# Reshaping a nanobody's interface with ErpA

ErpA is a bacterial iron-sulfur cluster insertion protein. The site considered here combined one face of a helix, a strand available for backbone pairing and a nearby loop.

Target sequence: MTLKVTDKAAELLREIKEELAEAPDQTLRLVQREGSFELAFDEAREGDQVYHSEGIPVLLVSPSVADLLANATIDVEETDQGPRLTLSTSE

Starting nanobody: QLQLQESGPGLVKPSETLSLTCTVSGGSGINSDYYYGWIRQPPGKGLEWIGHIYYYGVVRYNPSLENRVTISVDTSKNQFSLKLSSVTAADTAVYYCARGFRRSRYFDHRGQGTLVTVSS

Predicted complex (target, then binder):
């Protein structure tokens, strides 16, 4: 199994990239930090799993993070404070 | 009315982790229109940007501090935080939390600041 990114999540990641990236080769990377995950802009590296929205790279996942999240899904929850990316595992 | 308030220990021992929290009250709290960050001013020196976080969990860090800094946000508490690991005397400074509109390169509000001294 591999980490799943819903179409809604990929679209949100693309919108974030379009607004915030400082260069075309900057794409958000899912980074493990202190038992949780954050997103930081990075360049693609050999071996990354790369997710796309409308042909645009929107998320980079290193092989080690991909192994940790093989049963997980990134989705979007709409909230009063704005859209929120979620990370969940299937049971 | 928007207020940003720093809290945390004012004294930290060398090699330990500096930890601060900023509470956002008013101004619709923490939301996706803004990013939230930390700046500091060592005694007798200029302001130094530490890093910032967007509502979505996207971070940017000052490259000179990147390997020691973690910024996180808790939207349910309207708080965001700074952790700076492995501190030395060079990290003694007044620390400010701040907010900026997500399309702006500049913070538009900042807290009053809190002195953190790194000392044995």
């Amino acid at each position: 199994m591999t980490l799943k990114v819903t179409d809604k999540a990929a679209e949100l990641l693309r919108e974030i990239k379009e607004e915030l990236a400082e260069a075309p080769d900057q794409t958000l990377r899912l980074v493990q930090r202190e038992g949780s995950f954050e997103l930081a802009f990075d360049e693609a590296r050999e071996g990354d799993q790369v997710y796309h929205s409308e042909g645009i790279p929107v998320l980079l996942v290193s092989p080690s993070v991909a192994d940790l999240l093989a049963n997980a899904t990134i989705d979007v929850e709409e909230t009063d404070q704005g859209p929120r990316l979620t990370l969940s595992t299937s049971e | 009315q928007l207020q940003l308030q720093e809290s945390g220990p004012g004294l930290v021992k060398p090699s330990e982790t500096l930890s601060l929290t900023c509470t956002v009250s008013g101004g619709s709290g923490i939301n996706s229109d803004y990013y939230y960050g930390w700046i500091r001013q060592p005694p007798g020196k200029g302001l130094e940007w530490i890093g910032h976080i967007y509502y979505y969990g996207v971070v940017r860090y000052n490259p000179s501090l990147e390997n020691r800094v973690t910024i996180s946000v808790d939207t349910s508490k309207n708080q965001f935080s700074l952790k700076l690991s492995s501190v030395t005397a060079a990290d003694t400074a007044v620390y400010y939390c701040a907010r900026g509109f997500r399309r702006s390169r500049y913070f538009d509000h900042r807290g009053q600041g809190t002195l953190v001294t790194v000392s044995s």

Nothing was measured in a laboratory: all structures and effects on binding were computed. Residues are numbered sequentially along each chain, not by an antibody scheme. Each round was compared with the working design, the best found up to that point.

## The CDR2 strand and the neighbouring loops

In round 1, V59I and R102L, engineered into the starting nanobody, loosened predicted binding. In CDR2, Ile59 kept valine's backbone hydrogen bond with target Leu39 and its contact with Glu38, but no longer touched Ala40. In CDR3, Leu102 rested against target Leu20, giving up arginine's salt bridge to Glu19. Either loss could have contributed, and the pair was dropped.

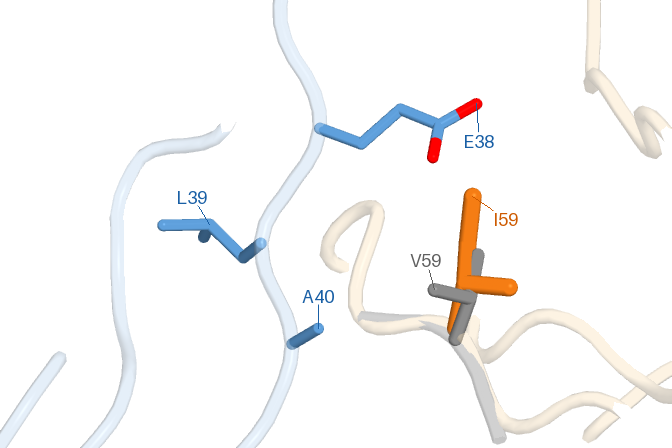
V59I, with the old side chain in gray, the new one in orange and target Glu38, Leu39 and Ala40 in blue. The close-ups each come from a single predicted structure, whose polar contacts are dashed; the discussion ignores those that don't recur across predictions.

The Y56P, V59Y form in round 2 was predicted to grip ErpA far less tightly. Binder Tyr56 had touched target Ile16, and Val59 had paired with the target strand, but the variant could not be placed reliably. Proline restricts the backbone and tyrosine needs much more room than valine, so either may have disrupted the fit.

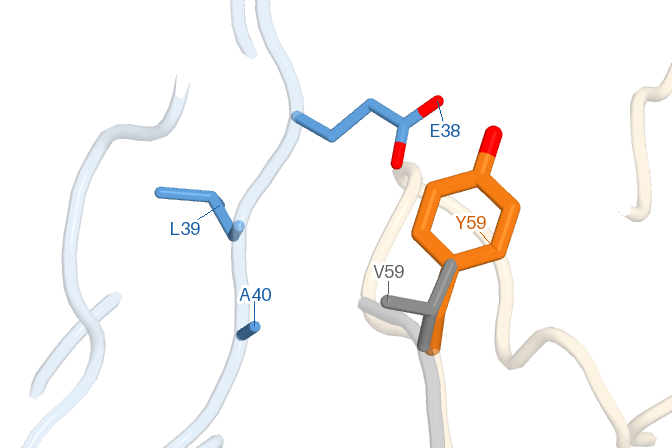
V59Y beside target Glu38, Leu39 and Ala40.

Modelled binding with V58W, V59M and R60L worsened sharply in round 3, again with no dependable bound structure. Binder Val58 had nestled among target Leu28, Leu39 and Phe41, where tryptophan may have been too large. Binder Arg60 had formed a salt bridge with target Glu22 and a hydrogen bond to the Leu20 backbone, neither possible for a leucine side chain. The effect of binder Met59 could not be separated from these.

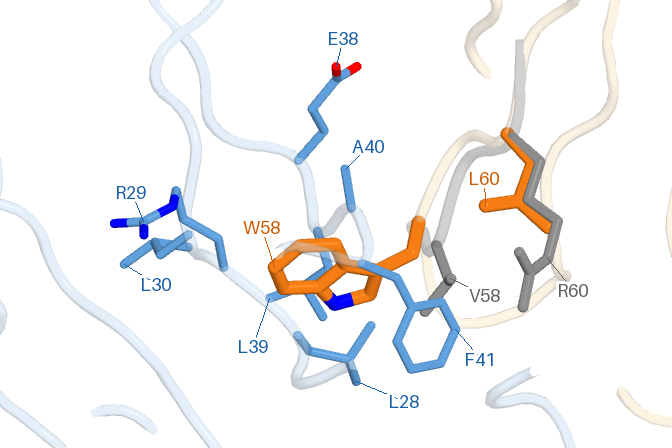
V58W and R60L laid onto the earlier design's pose, near target Leu28, Leu39 and Phe41.

Introduced in round 4, Y35L and F101G roughly preserved predicted binding. Neither position touched the target consistently before or after, suggesting that these rings contributed little to the interface. With no clear gain, the starting sequence remained the working design.

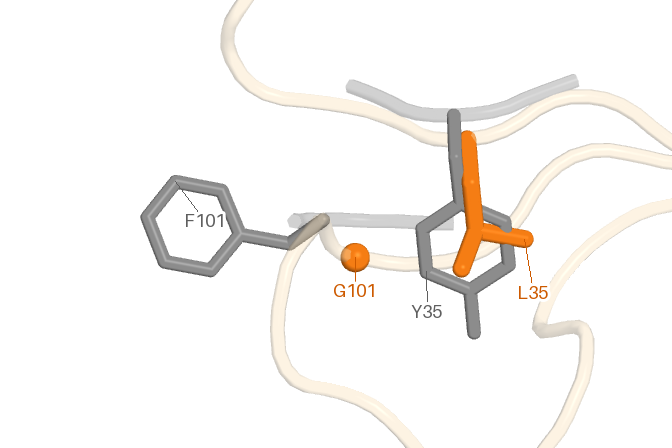
Y35L and F101G, with no target residue close enough to be drawn.

## Between the target's helix and loop

The Y54L, Y55H form in round 5 gripped far less tightly in the model. Leu54 still touched target Leu20, but His55 lost tyrosine's hydrogen bonds to target Thr79 and Gly82 and its packing around that loop. Elsewhere, binder Ser32 and Gly57 lost their backbone pairing, and Arg103 its salt bridge. The shorter histidine may have removed a support for the wider interface.

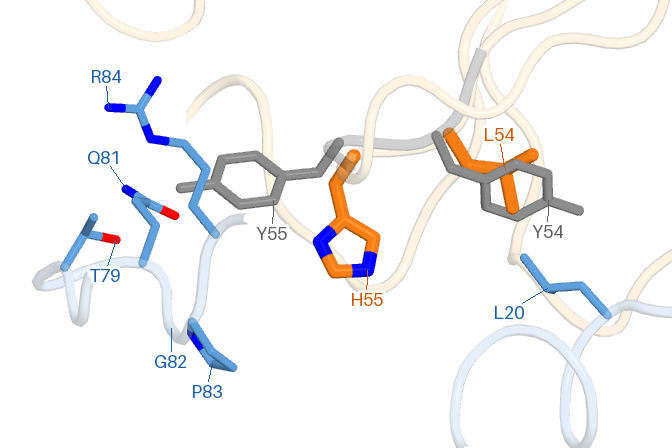
Y55H and Y54L with target Leu20, Thr79, Gln81, Gly82 and Arg84.

Predicted binding with Y54V and R60Q worsened greatly in round 6, and no trustworthy arrangement emerged. Valine may have fallen short of target Leu20, which binder Tyr54 had reached, while neutral glutamine could not reproduce arginine's charge pairing with target Glu22.

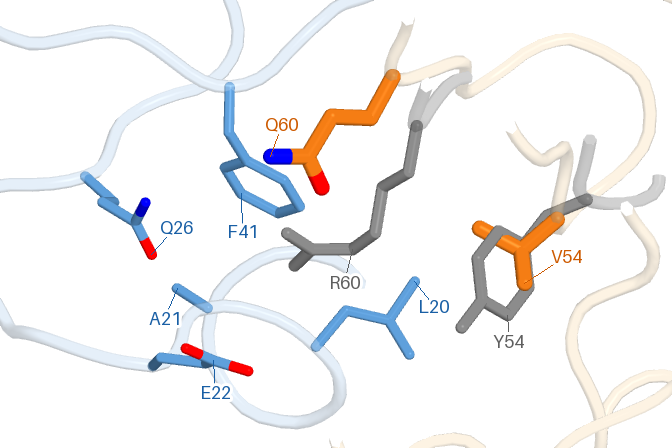
R60Q and Y54V near target Leu20, Glu22, Gln26 and Phe41.

Built into the working design in round 7, G57E, V58I and R102E greatly loosened computed binding. Glu57 kept the backbone bond with target Leu39, and Ile58 added contact with target Ile16. Glu102, however, put a negative charge beside target Glu19, and the salt bridges from both CDR3 arginines disappeared, as did binder Ser32's backbone pairing. Repulsion at this acidic site was a plausible cause.

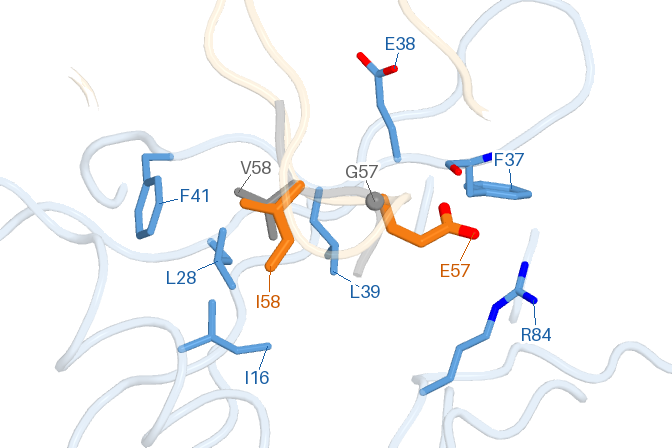
V58I and G57E among target Ile16, Leu28, Glu38, Leu39 and Phe41.

The Y56F, R60L form in round 8 was expected to grip less tightly. Phe56 kept contact with target Ile16, added Leu20 and paired its backbone with Leu85. Leu60 held none of arginine's contacts, while binder Gly57 lost its bond with target Leu39 and Val59 its contact with target Ala40. Losing arginine probably outweighed anything phenylalanine offered.

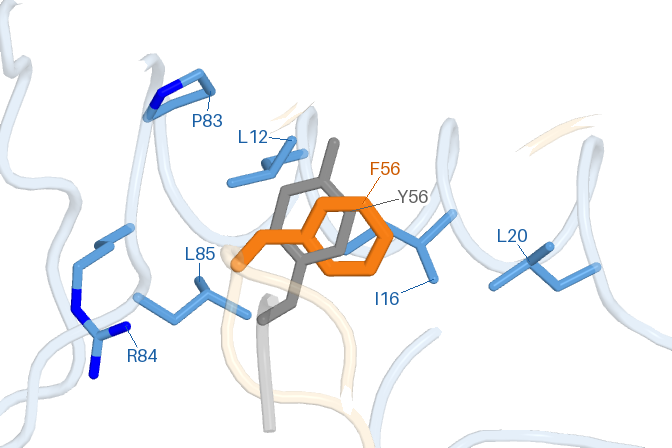
Y56F with target Ile16, Leu20 and Leu85.

In round 9, predicted binding with S32N and Y56F improved, and both replacements entered the working design. Phe56 made the same new contacts as in round 8, and Gly57 again lost its backbone bond, but binder Arg60 was now present. Asn32 kept serine's backbone pairing with target Gln81, trading a side-chain hydrogen bond for contact with target Gly82. The contrast supported a role for arginine, although the two variants also differed at position 32.

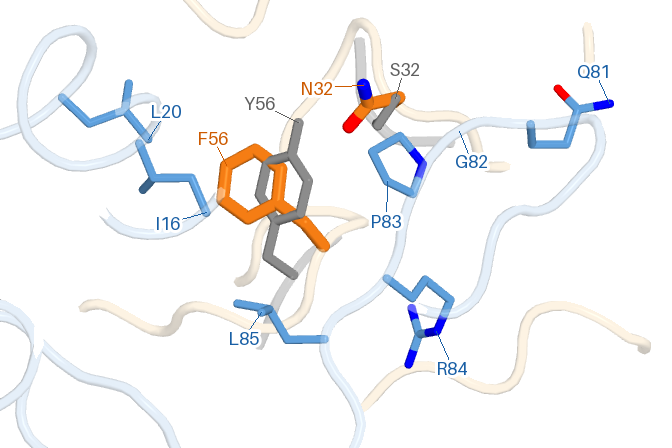
Y56F and S32N near target Ile16, Leu20, Gln81, Gly82 and Leu85.

## CDR1 and the tip of CDR2

Added in round 10, N31H, N32M and G57Y tightened modelled binding and were carried forward. His31 and Met32 both lay against target Gln81. Where glycine had only grazed target Leu39, Tyr57 restored the backbone pairing, packed against target Leu39, Arg84 and Leu85, and hydrogen-bonded to the Leu85 backbone. Binder Tyr55 also shifted from the target's loop to its helix, meeting Ile16 and Leu20 and bonding to Glu19. Filling the space beside glycine may have helped, though no replacement was tested alone.

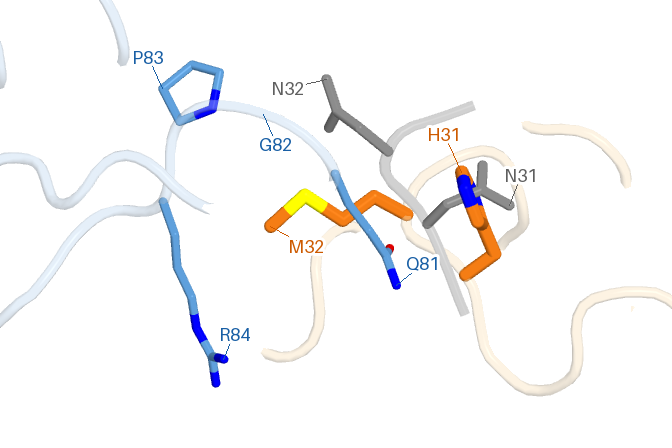
N32M and N31H beside target Gln81, Gly82, Pro83 and Arg84.

The I30P, Y57H, V58I form in round 11 had a far weaker predicted grip. Pro30, like isoleucine, only brushed target Gln81. His57 kept the backbone bond but lost tyrosine's side-chain contacts, and binder Tyr55 left target Ile16. These losses apparently outweighed Ile58's added contacts with target Ile16 and Leu28 and a regained salt bridge from binder Arg103, although Pro30 or Ile58 may have carried costs of their own.

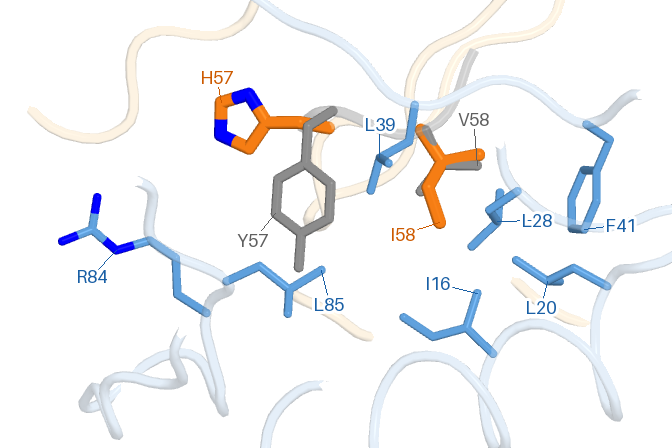
V58I and Y57H with target Ile16, Leu28, Leu39, Arg84 and Leu85.

Computed binding with Y54W, Y57Q and R60F worsened in round 12. Trp54 still met target Leu20. Gln57 retained tyrosine's hydrogen bonds, but touched target Phe37 in place of Leu39, Arg84 and Leu85. Phe60 leaned on target Leu20 and Phe41 without arginine's polar bonds. Reduced packing at position 57 or the lost charge at 60 could explain the decline.

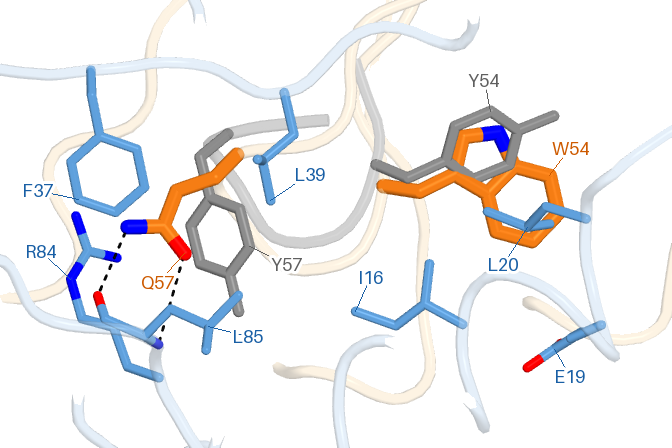
Y57Q and Y54W near target Leu20, Phe37, Leu39 and Leu85.

Engineered into the working design in round 13, M32N and Y57I tightened predicted binding, and both were kept. Asn32 paired its backbone with target Gln81, touched Gly82 and hydrogen-bonded to the Pro83 backbone. Ile57 gave up tyrosine's contacts with target Arg84 and Leu85, lying along Glu38 and Leu39 with the backbone bond intact. Isoleucine favors extended backbones, which may have suited this strand pairing.

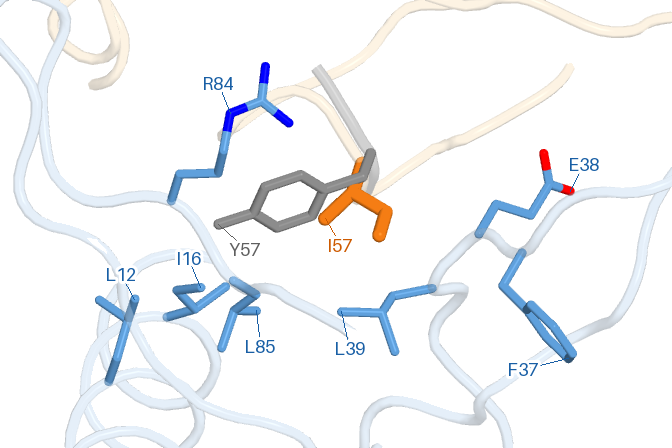
Y57I among target Phe37, Glu38, Leu39, Arg84 and Leu85.

## Around target Gln81 and Glu19

The H31N, N32S form in round 14 was predicted to grip about as tightly, and the working design stayed unchanged. Asn31 still touched target Gln81, and Ser32 kept the backbone pairing while losing the contacts with target Gly82 and Pro83. Because this restored the original CDR1, it suggested that Phe56 and Ile57 together supplied most of the accumulated gain.

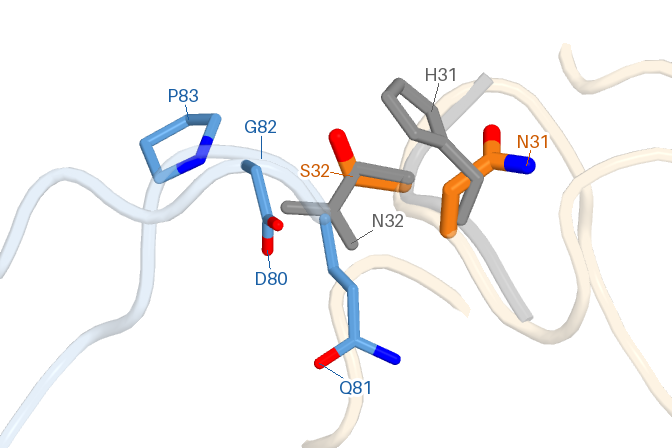
N32S and H31N beside target Asp80, Gln81, Gly82 and Pro83.

Modelled binding with H31L and Y55F worsened in round 15. Leu31 maintained contact with target Gln81. Phe55 still covered target Ile16 and Leu20 but, lacking a hydroxyl, lost the hydrogen bond to Glu19, the likeliest source of the decline.

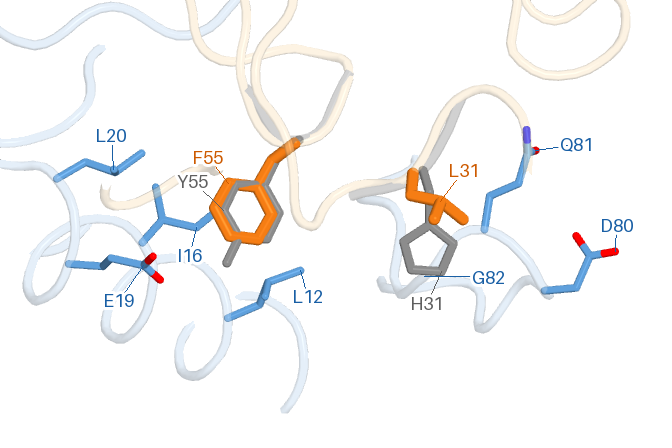
Y55F and H31L with target Ile16, Glu19, Leu20 and Gln81.

Placed in the working design in round 16, Y55F and R102H loosened predicted binding. Phe55 again lost its bond to target Glu19, while His102 offered that residue a hydrogen bond in place of a salt bridge. A second decline with Y55F pointed toward the hydroxyl, without excluding a cost from losing arginine.

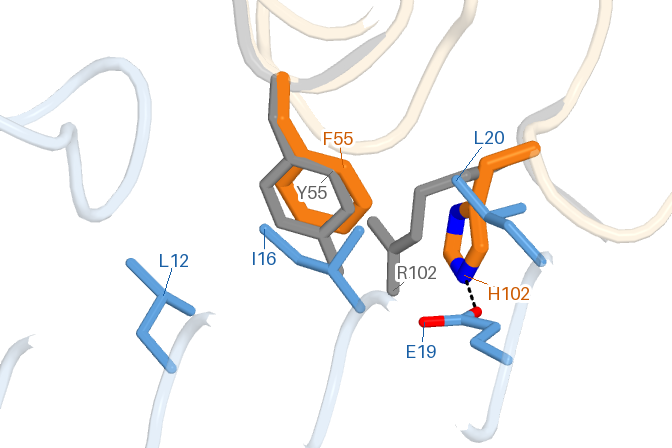
Y55F and R102H near target Leu12, Ile16, Glu19 and Leu20.

## The whole interface

The best design came from round 13. It carried N31H, S32N, Y56F and G57I, and was predicted to bind far better than the start, with a confidently modelled interface.

Final nanobody: QLQLQESGPGLVKPSETLSLTCTVSGGSGIHNDYYYGWIRQPPGKGLEWIGHIYYFIVVRYNPSLENRVTISVDTSKNQFSLKLSSVTAADTAVYYCARGFRRSRYFDHRGQGTLVTVSS

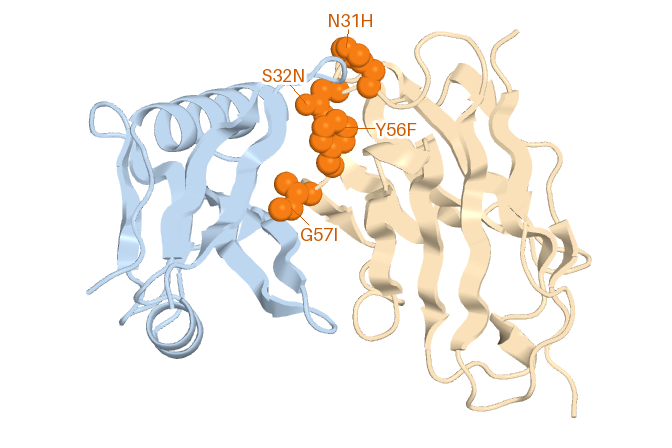
The final complex, with ErpA in pale blue, the nanobody in pale orange and side chains that differ from the start as orange spheres.

The predictions favored a CDR2 that paired its backbone with target Leu39 and covered the surrounding surface with compact, branched hydrophobic residues: Ile57, Val58 and Val59. Beside them, they favored aromatic rings, with binder Tyr54 on target Leu20 and Phe56 ending against target Gln81 and Arg84. Binder Tyr55 suited the target helix, offering a ring to Ile16 and Leu20 and a hydroxyl to Glu19. The acidic edge was best matched by binder Arg60 near target Glu22, and by Arg102 and Arg103 at target Glu19. Binder positions 31 and 32 tolerated some variety while staying in contact with target Gln81.

Since replacements always came in groups, the cautions remain inferences. The predictions argued against removing binder Arg60 or Arg102, putting negative charge near target Glu19, and stripping the hydroxyl from binder Tyr55. Within CDR2, they also disfavored proline at 56, glutamate, glutamine or histidine at 57, and enlarging the valines at 58 and 59.